Scientist: What is the target?

Colleague: A GIY-YIG nuclease family protein from an unclassified Caudoviricetes virus, possibly just one domain. Its site comprises an exposed strand, flanking loops and nearby helices. Everything we say about structures and binding is computed, not measured.

Scientist: The target sequence is: MVYIYESGEGYCKIGYSIDVESRSNSILNETGLISTRIMAFKTPFDSKVENRCHKAIRELRVFGEWFKIDFIEACKLVSHIAKYAIDDEIRVGKNSVKCYKQEIERAKIDIEFRESLIEKYESFEGSYEFVKNCSADDVVNDDVLNELVTAYMKVGE

Our starting minibinder is: MLSLEVLRDAEVRLEDGGVRIEAPVYLDEDEEEPDFEIIFTVPSSDVAEALEVVREVVEILLR

Backbone model:
């Protein structure tokens, strides 16, 4: 969860934690600062949201993860950044689906091409067997001669 | 001021000298799991003021 921990007017710690209650107690023990208000956000991408918040208000940094910022403004900042982070991920997911559909379409074309090559060579082998088994007596017939020429033409393809 | 619809699933608890509000937020009404959850703790008994803070945050997340 991303949290905003207010201590005193206009001072906030912005961090992330799995357990905000435990983190609140640790902050009190480490600093002696008593919280006035705490807001926590369960968001996708907690670390990304926290990092973007710290970058946006780095000029307001006092010490460590403490900033001179109004509590309500800090809550609104986290909200905007959290919303932007999920909207960006949705956009990435939509583009990925589009890419996968294009990859599948290319694979279908490749399969069709390889299937046509198999059909060609199987037909070629059959034409070769016809030519190989044709005898001189078979050639005296015009129909046989035409079949023989056709078979030789397929072999030359 | 308060929109009942945006806070319809919110829980309010009175705790040792304060208020705790837990508000799930759904970007898609058909989802079973919330996309965000807000937990707000304040050492004040002014529930209406605390709910207004949560409402402002939820409205940003729903934009």
């Amino acid at each position: 969860m991303v949290y905003i921990y207010e201590s005193g007017e206009g001072y906030c710690k912005i961090g992330y934690s799995i357990d905000v209650e435990s983190r609140s107690n640790s902050i009190l023990n480490e600093t002696g600062l008593i919280s006035t208000r705490i807001m926590a956000f369960k968001t996708p991408f907690d670390s990304k949201v926290e990092n973007r918040c710290h970058k946006a208000i780095r000029e307001l940094r006092v010490f460590g993860e403490w900033f001179k910022i109004d509590f309500i403004e800090a809550c609104k900042l986290v909200s905007h950044i959290a919303k932007y982070a999920i909207d960006d991920e949705i956009r990435v997911g939509k583009n990925s689906v589009k890419c996968y559909k294009q990859e599948i379409e290319r694979a279908k074309i490749d399969i069709e091409f390889r299937e046509s090559l198999i059909e060609k060579y199987e037909s070629f082998e059959g034409s070769y067997e016809f030519v190989k088994n044709c005898s001189a007596d078979d050639v005296v017939n015009d129909d046989v001669l035409n079949e023989l020429v056709t078979a030789y033409m397929k072999v030359g393809e | 001021m308060l929109s009942l619809e945006v806070l319809r699933d919110a829980e309010v608890r009175l705790e040792d000298g304060g208020v705790r509000i837990e508000a799930p937020v759904y970007l898609d009404e058909d989802e079973e799991e919330p996309d965000f959850e807000i937990i707000f703790t304040v050492p004040s008994s002014d529930v209406a003021e605390a709910l207004e803070v949560v409402r402002e945050v939820v409205e940003i997340l729903l934009r």

The first step is F36W/I38A, in the binder's third strand, which pairs with the target's strand. F36 contacts target T43, P44, A82 and I86; binder I38 contacts target M39 and F41.

Colleague: The modelled interface deteriorates sharply, leaving no reliable pose. Tryptophan may crowd its site, or alanine leave a cavity.

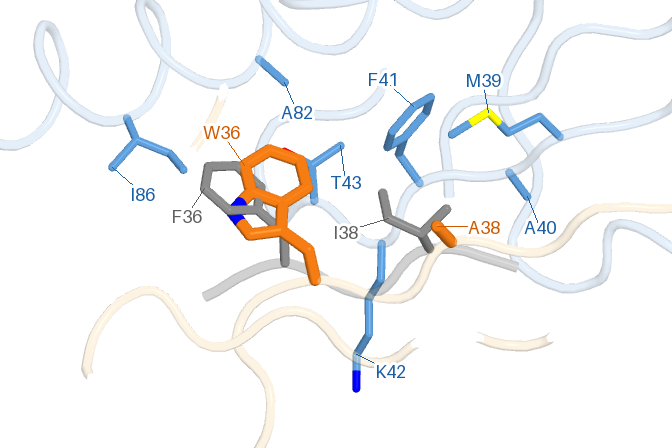
F36W/I38A near target M39, F41, T43 and I86, with old side chains gray, new ones orange and target residues blue. The close-ups each come from a single predicted structure, whose polar contacts are dashed; the text goes by what most predictions agree on, which may be fewer bonds.

Scientist: Back at the start, F36V/T41E/V57P? Binder T41 pairs its backbone with target I38, and helical V57 touches target M39 and F41.

Colleague: It is predicted to bind far worse, with no dependable placement. Proline could disrupt the helix, though no change is isolated.

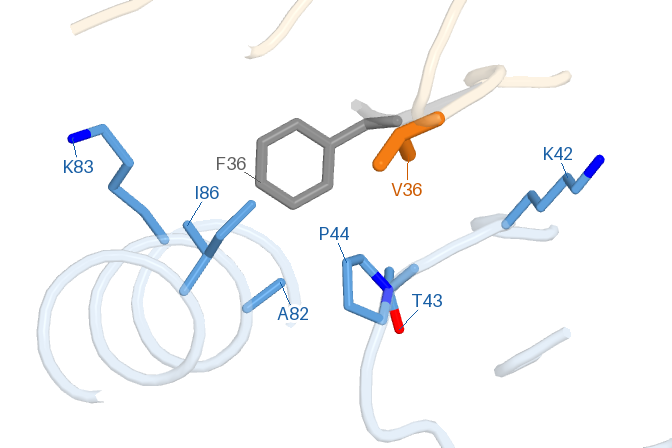
F36V laid onto the earlier pose, near target T43, P44, A82 and I86.

Scientist: And F36V/R63Q? The binder's terminal R63 only grazes target H80 and K83.

Colleague: Predicted affinity increases, making this the working design. V36 meets target F41, T43 and I86, Q63 hydrogen-bonds through backbone with target K83, and binder D28 gains a salt bridge to target K94. Compact valine may let the strand settle; losing arginine may also ease repulsion.

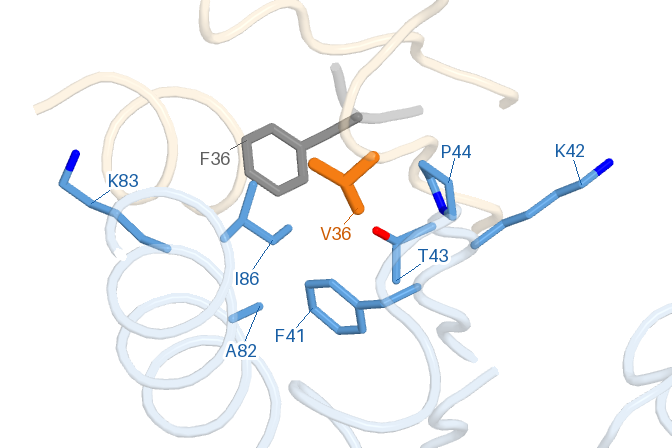
F36V among target F41, T43, P44, A82 and I86.

Scientist: What about V36E/Q63Y, replacing the residues against target F41, T43, I86 and K83?

Colleague: That is predicted to be very damaging. Both newcomers hardly reach the target, and the salt bridge to target K94 disappears. A charge probably suits this largely nonpolar patch poorly.

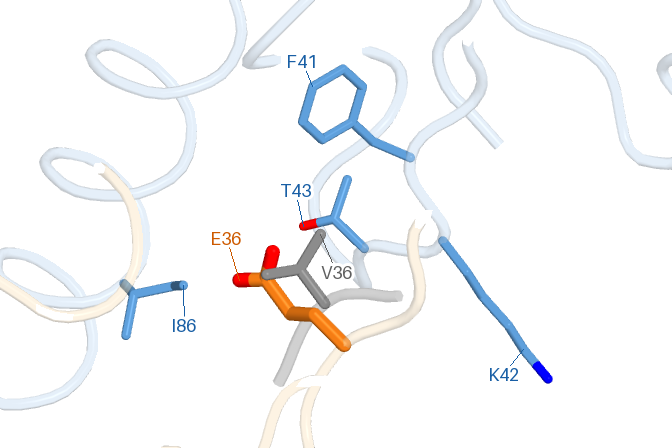
V36E beside target F41, K42, T43 and I86.

Scientist: Next, E37Y/I38F. Binder E37 pairs its backbone with target K42, while binder I38 rests against target M39 and F41.

Colleague: Predicted affinity decreases greatly, and the pose becomes uncertain. Perhaps the rings are too bulky for the paired strands.

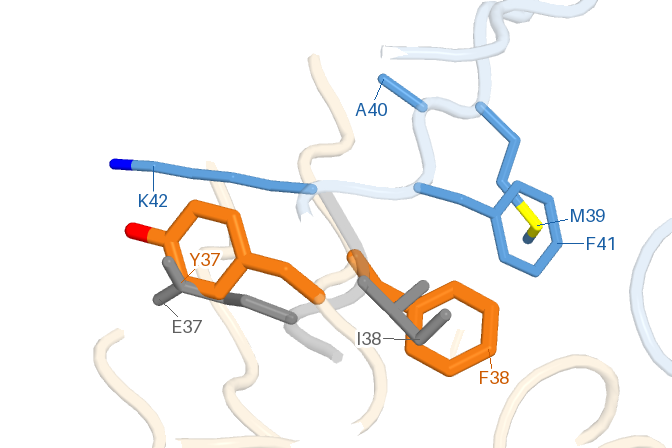
E37Y/I38F laid onto the earlier pose, near target M39, A40, F41 and K42.

Scientist: Then R20I/D28E/E37T? The binder's second-strand R20 brushes target E21, loop residue D28 bridges to target K94, and E37 pairs with target K42.

Colleague: The modelled interface improves, and all three are carried forward. E28 keeps the bridge and reaches target I90, T37 keeps the pairing, and I20 skims target I34. Binder D16 and T41 also engage that isoleucine. Threonine's preference for strands may help, but the credit cannot be divided.

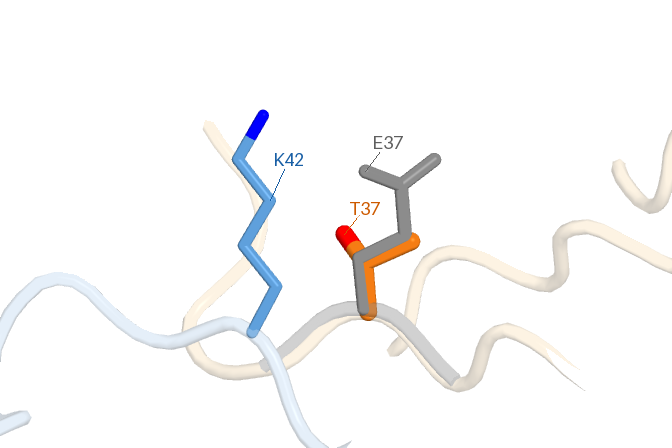
E37T beside target K42.

Scientist: From there, E28D/T41F? Binder E28 touches target I90 and K94; T41 touches target I34 and pairs with target I38.

Colleague: Predicted affinity is about level, so the working design stays. D28 retains the bridge but misses target I90, while the new ring adds packing against target I38. These might offset each other.

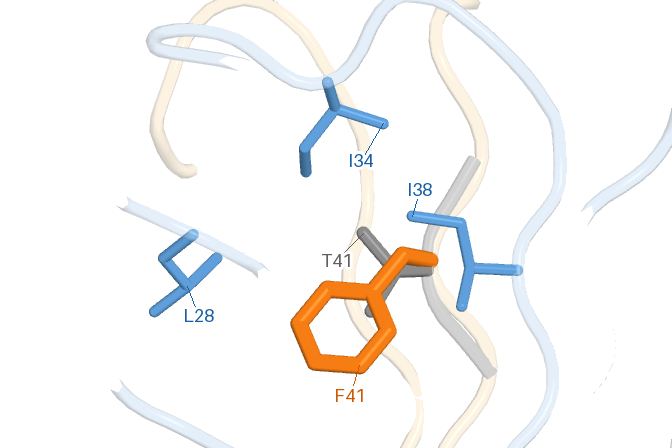
T41F near target L28, I34 and I38.

Scientist: How about E15F/I38D/F40W? The binder's first-strand E15 brushes target I34, its I38 meets target M39 and F41, and F40 lies against target R37, I38, M39 and F71.

Colleague: This is predicted to bind much worse, without a credible pose. Burying aspartate is probably costly, and tryptophan may not fit.

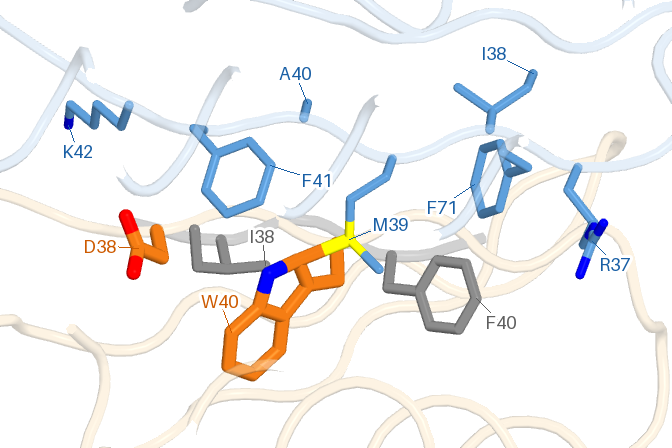
F40W/I38D near target R37, M39, F41 and F71.

Scientist: And G18N/I20F/E28Q? Binder G18 and I20 skim target I34; E28 contacts target I90 and K94.

Colleague: They are predicted to be tolerated, without gain, and are not kept. N18 and F20 make no lasting target contact. Q28 still touches target I90 but loses the salt bridge, suggesting that bridge is dispensable.

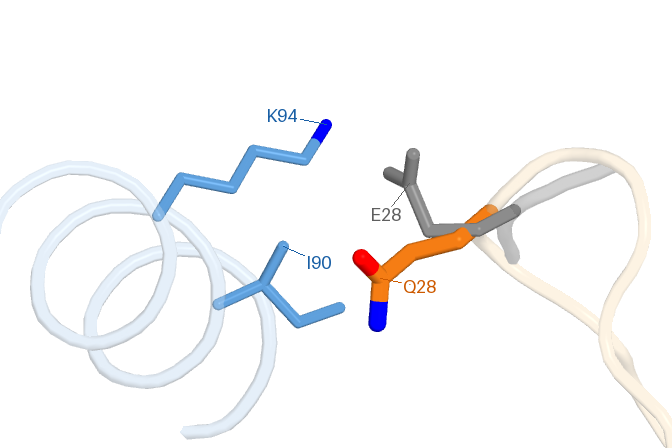
E28Q near target I90 and K94.

Scientist: What of R13T/D16N? The binder's first-strand R13 has no regular partner, and loop residue D16 touches target I34 and pairs with its backbone.

Colleague: The modelled interface is about as good, so nothing is adopted. T13 stays uninvolved. N16 keeps the pairing, touches target L28 and hydrogen-bonds to target G32's backbone. The contacts don't explain why this brings no benefit.

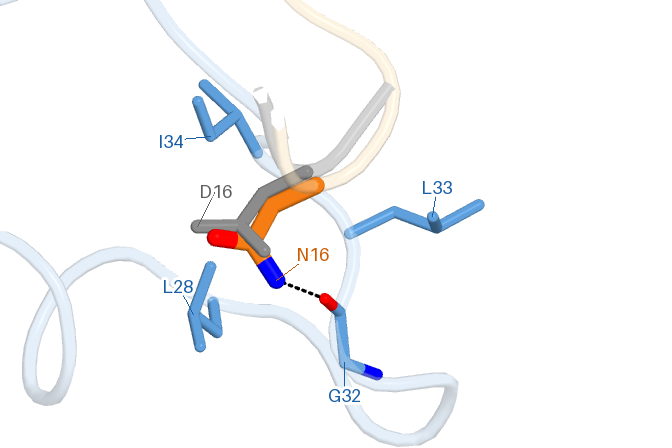
D16N near target L28, G32, L33 and I34.

Scientist: Now F40W/V53A. Binder F40 sits against target R37, I38, M39 and F71, and helical V53 against target I72.

Colleague: Predicted affinity decreases steeply, with no trustworthy pose. Both designs containing W40 fare this way, which suggests crowding, although lost valine packing could contribute here.

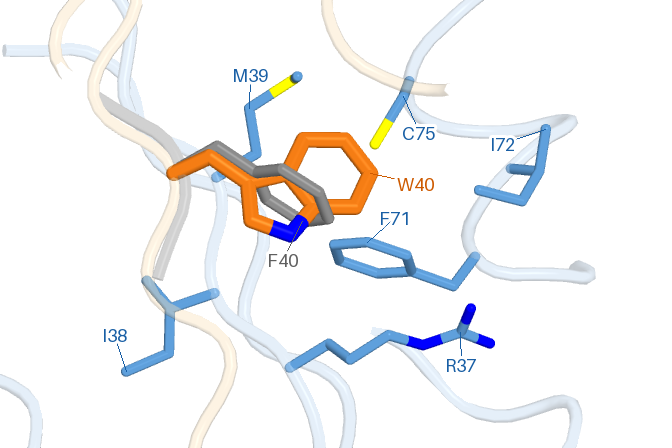
F40W near target R37, I38, M39 and F71.

Scientist: T37Y/P43S? Binder T37 pairs with target K42, and loop residue P43 lies along target I34 through R37.

Colleague: It is predicted to bind worse. Y37 keeps the pairing and S43 hydrogen-bonds with target T36, but proline's broad packing goes, as does binder D16's hold on target I34. The new bonds apparently don't compensate, though tyrosine may be responsible.

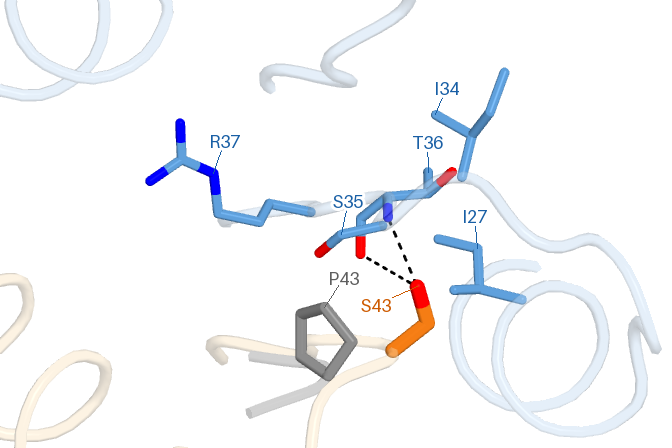
P43S near target I34, S35, T36 and R37.

Scientist: Consider E15R/F40I/E56D. Binder E15 grazes target I34, F40 occupies the patch around target M39, and helical E56 grazes target K76.

Colleague: The modelled interface deteriorates. R15 hydrogen-bonds to target N25 and D56 forms a salt bridge with target K76, but I40 reaches only target M39 and F71, losing R37 and I38. Isoleucine may underfill the patch.

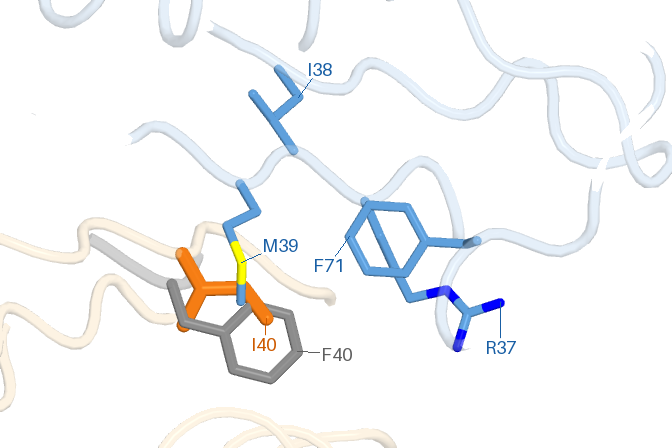
F40I near target R37, I38, M39 and F71.

Scientist: And V36K/E56K? Binder V36 touches target F41, T43 and I86; E56 lies near target K76.

Colleague: The pair is predicted to be severely damaging, leaving the placement unresolved. K36 would bring charge to a greasy patch, and K56 could repel target K76.

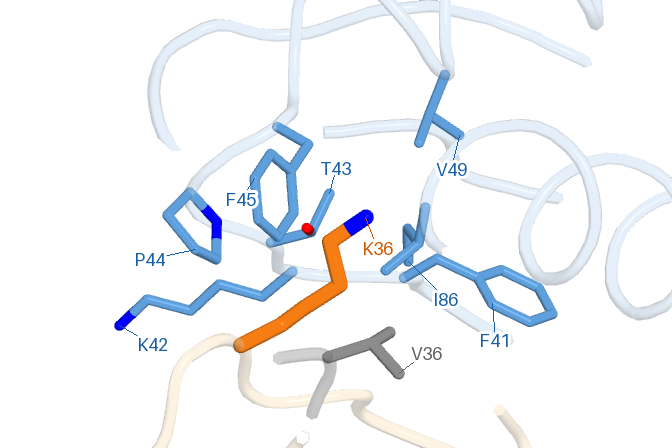
V36K laid onto the earlier pose, near target F41, T43 and I86.

Scientist: L4F/I39E/P43N? Binder L4, in a loop, has no consistent contact. I39 pairs with target A40 and touches target K42, while P43 covers target I34 through R37.

Colleague: Predicted affinity is essentially unchanged, and the working design stands. F4 remains uninvolved, and E39 adds a salt bridge to target K42. N43 touches target I27, S35 and T36 and hydrogen-bonds to the backbone of target I34 and T36. These gains may balance binder D16's lost contacts.

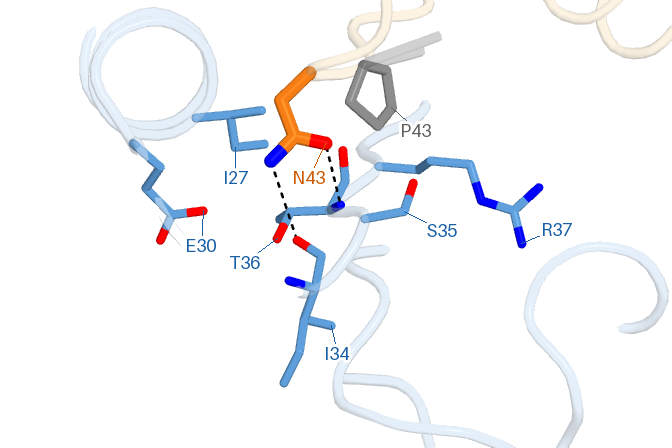
P43N near target I27, I34, S35 and T36.

Scientist: What about V36F/I39L? Binder V36 meets target F41, T43 and I86, and I39 meets target A40 and K42.

Colleague: This is predicted to bind worse. F36 trades target F41 for A82, and L39 keeps its backbone pairing but loses side-chain contact with target K42. Both replace beta-branched residues, which may suit this strand better.

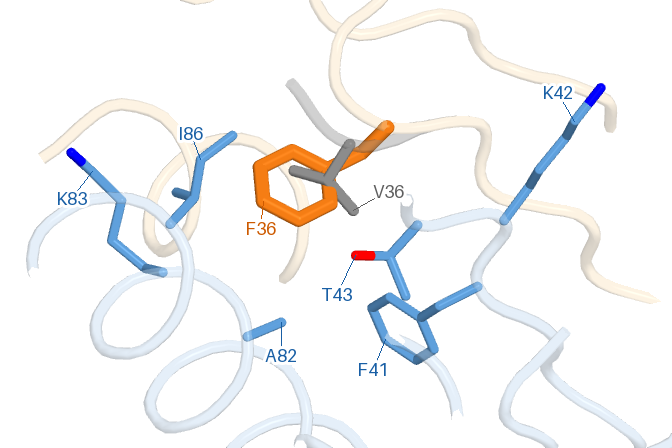
V36F near target F41, T43, A82 and I86.

Scientist: Which design comes out best overall?

Colleague: The one from step six, carrying R20I/D28E/F36V/E37T/R63Q. It is predicted to bind far better than the start, with a confidently modelled interface.

Its sequence is: MLSLEVLRDAEVRLEDGGVIIEAPVYLEEDEEEPDVTIIFTVPSSDVAEALEVVREVVEILLQ

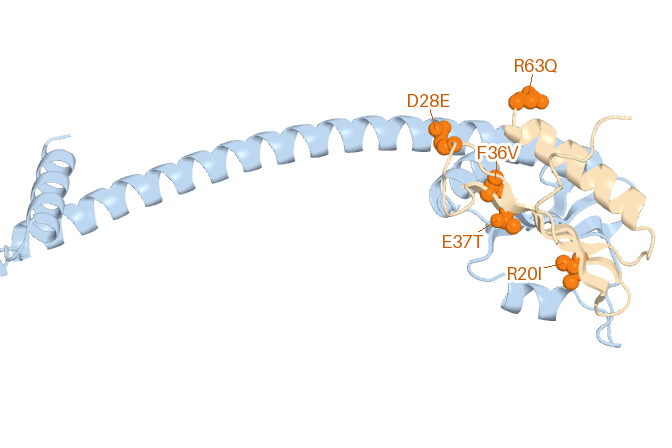
The final complex, target pale blue and binder pale orange, with side chains differing from the start as orange spheres.

Scientist: So what does this target want?

Colleague: The predictions favor a strand whose positions 37, 39 and 41 pair with target K42, A40 and I38. Between them, they favor compact V36 against target F41 and I86, binder I38 against target M39 and F41, and F40 beside target M39 and F71. The binder's helical V53, V57, I60 and L61 extend this nonpolar face, with Q63 at target K83. Binder positions 16, 28, 41 and 43 accept some variety, and extra polar bonds do not guarantee improvement.

The predictions disfavor charge at binder 36 or 38, tryptophan at 36 or 40, resizing 38 or 40, and proline in the helix. Those changes all come with others, so each warning is an inference.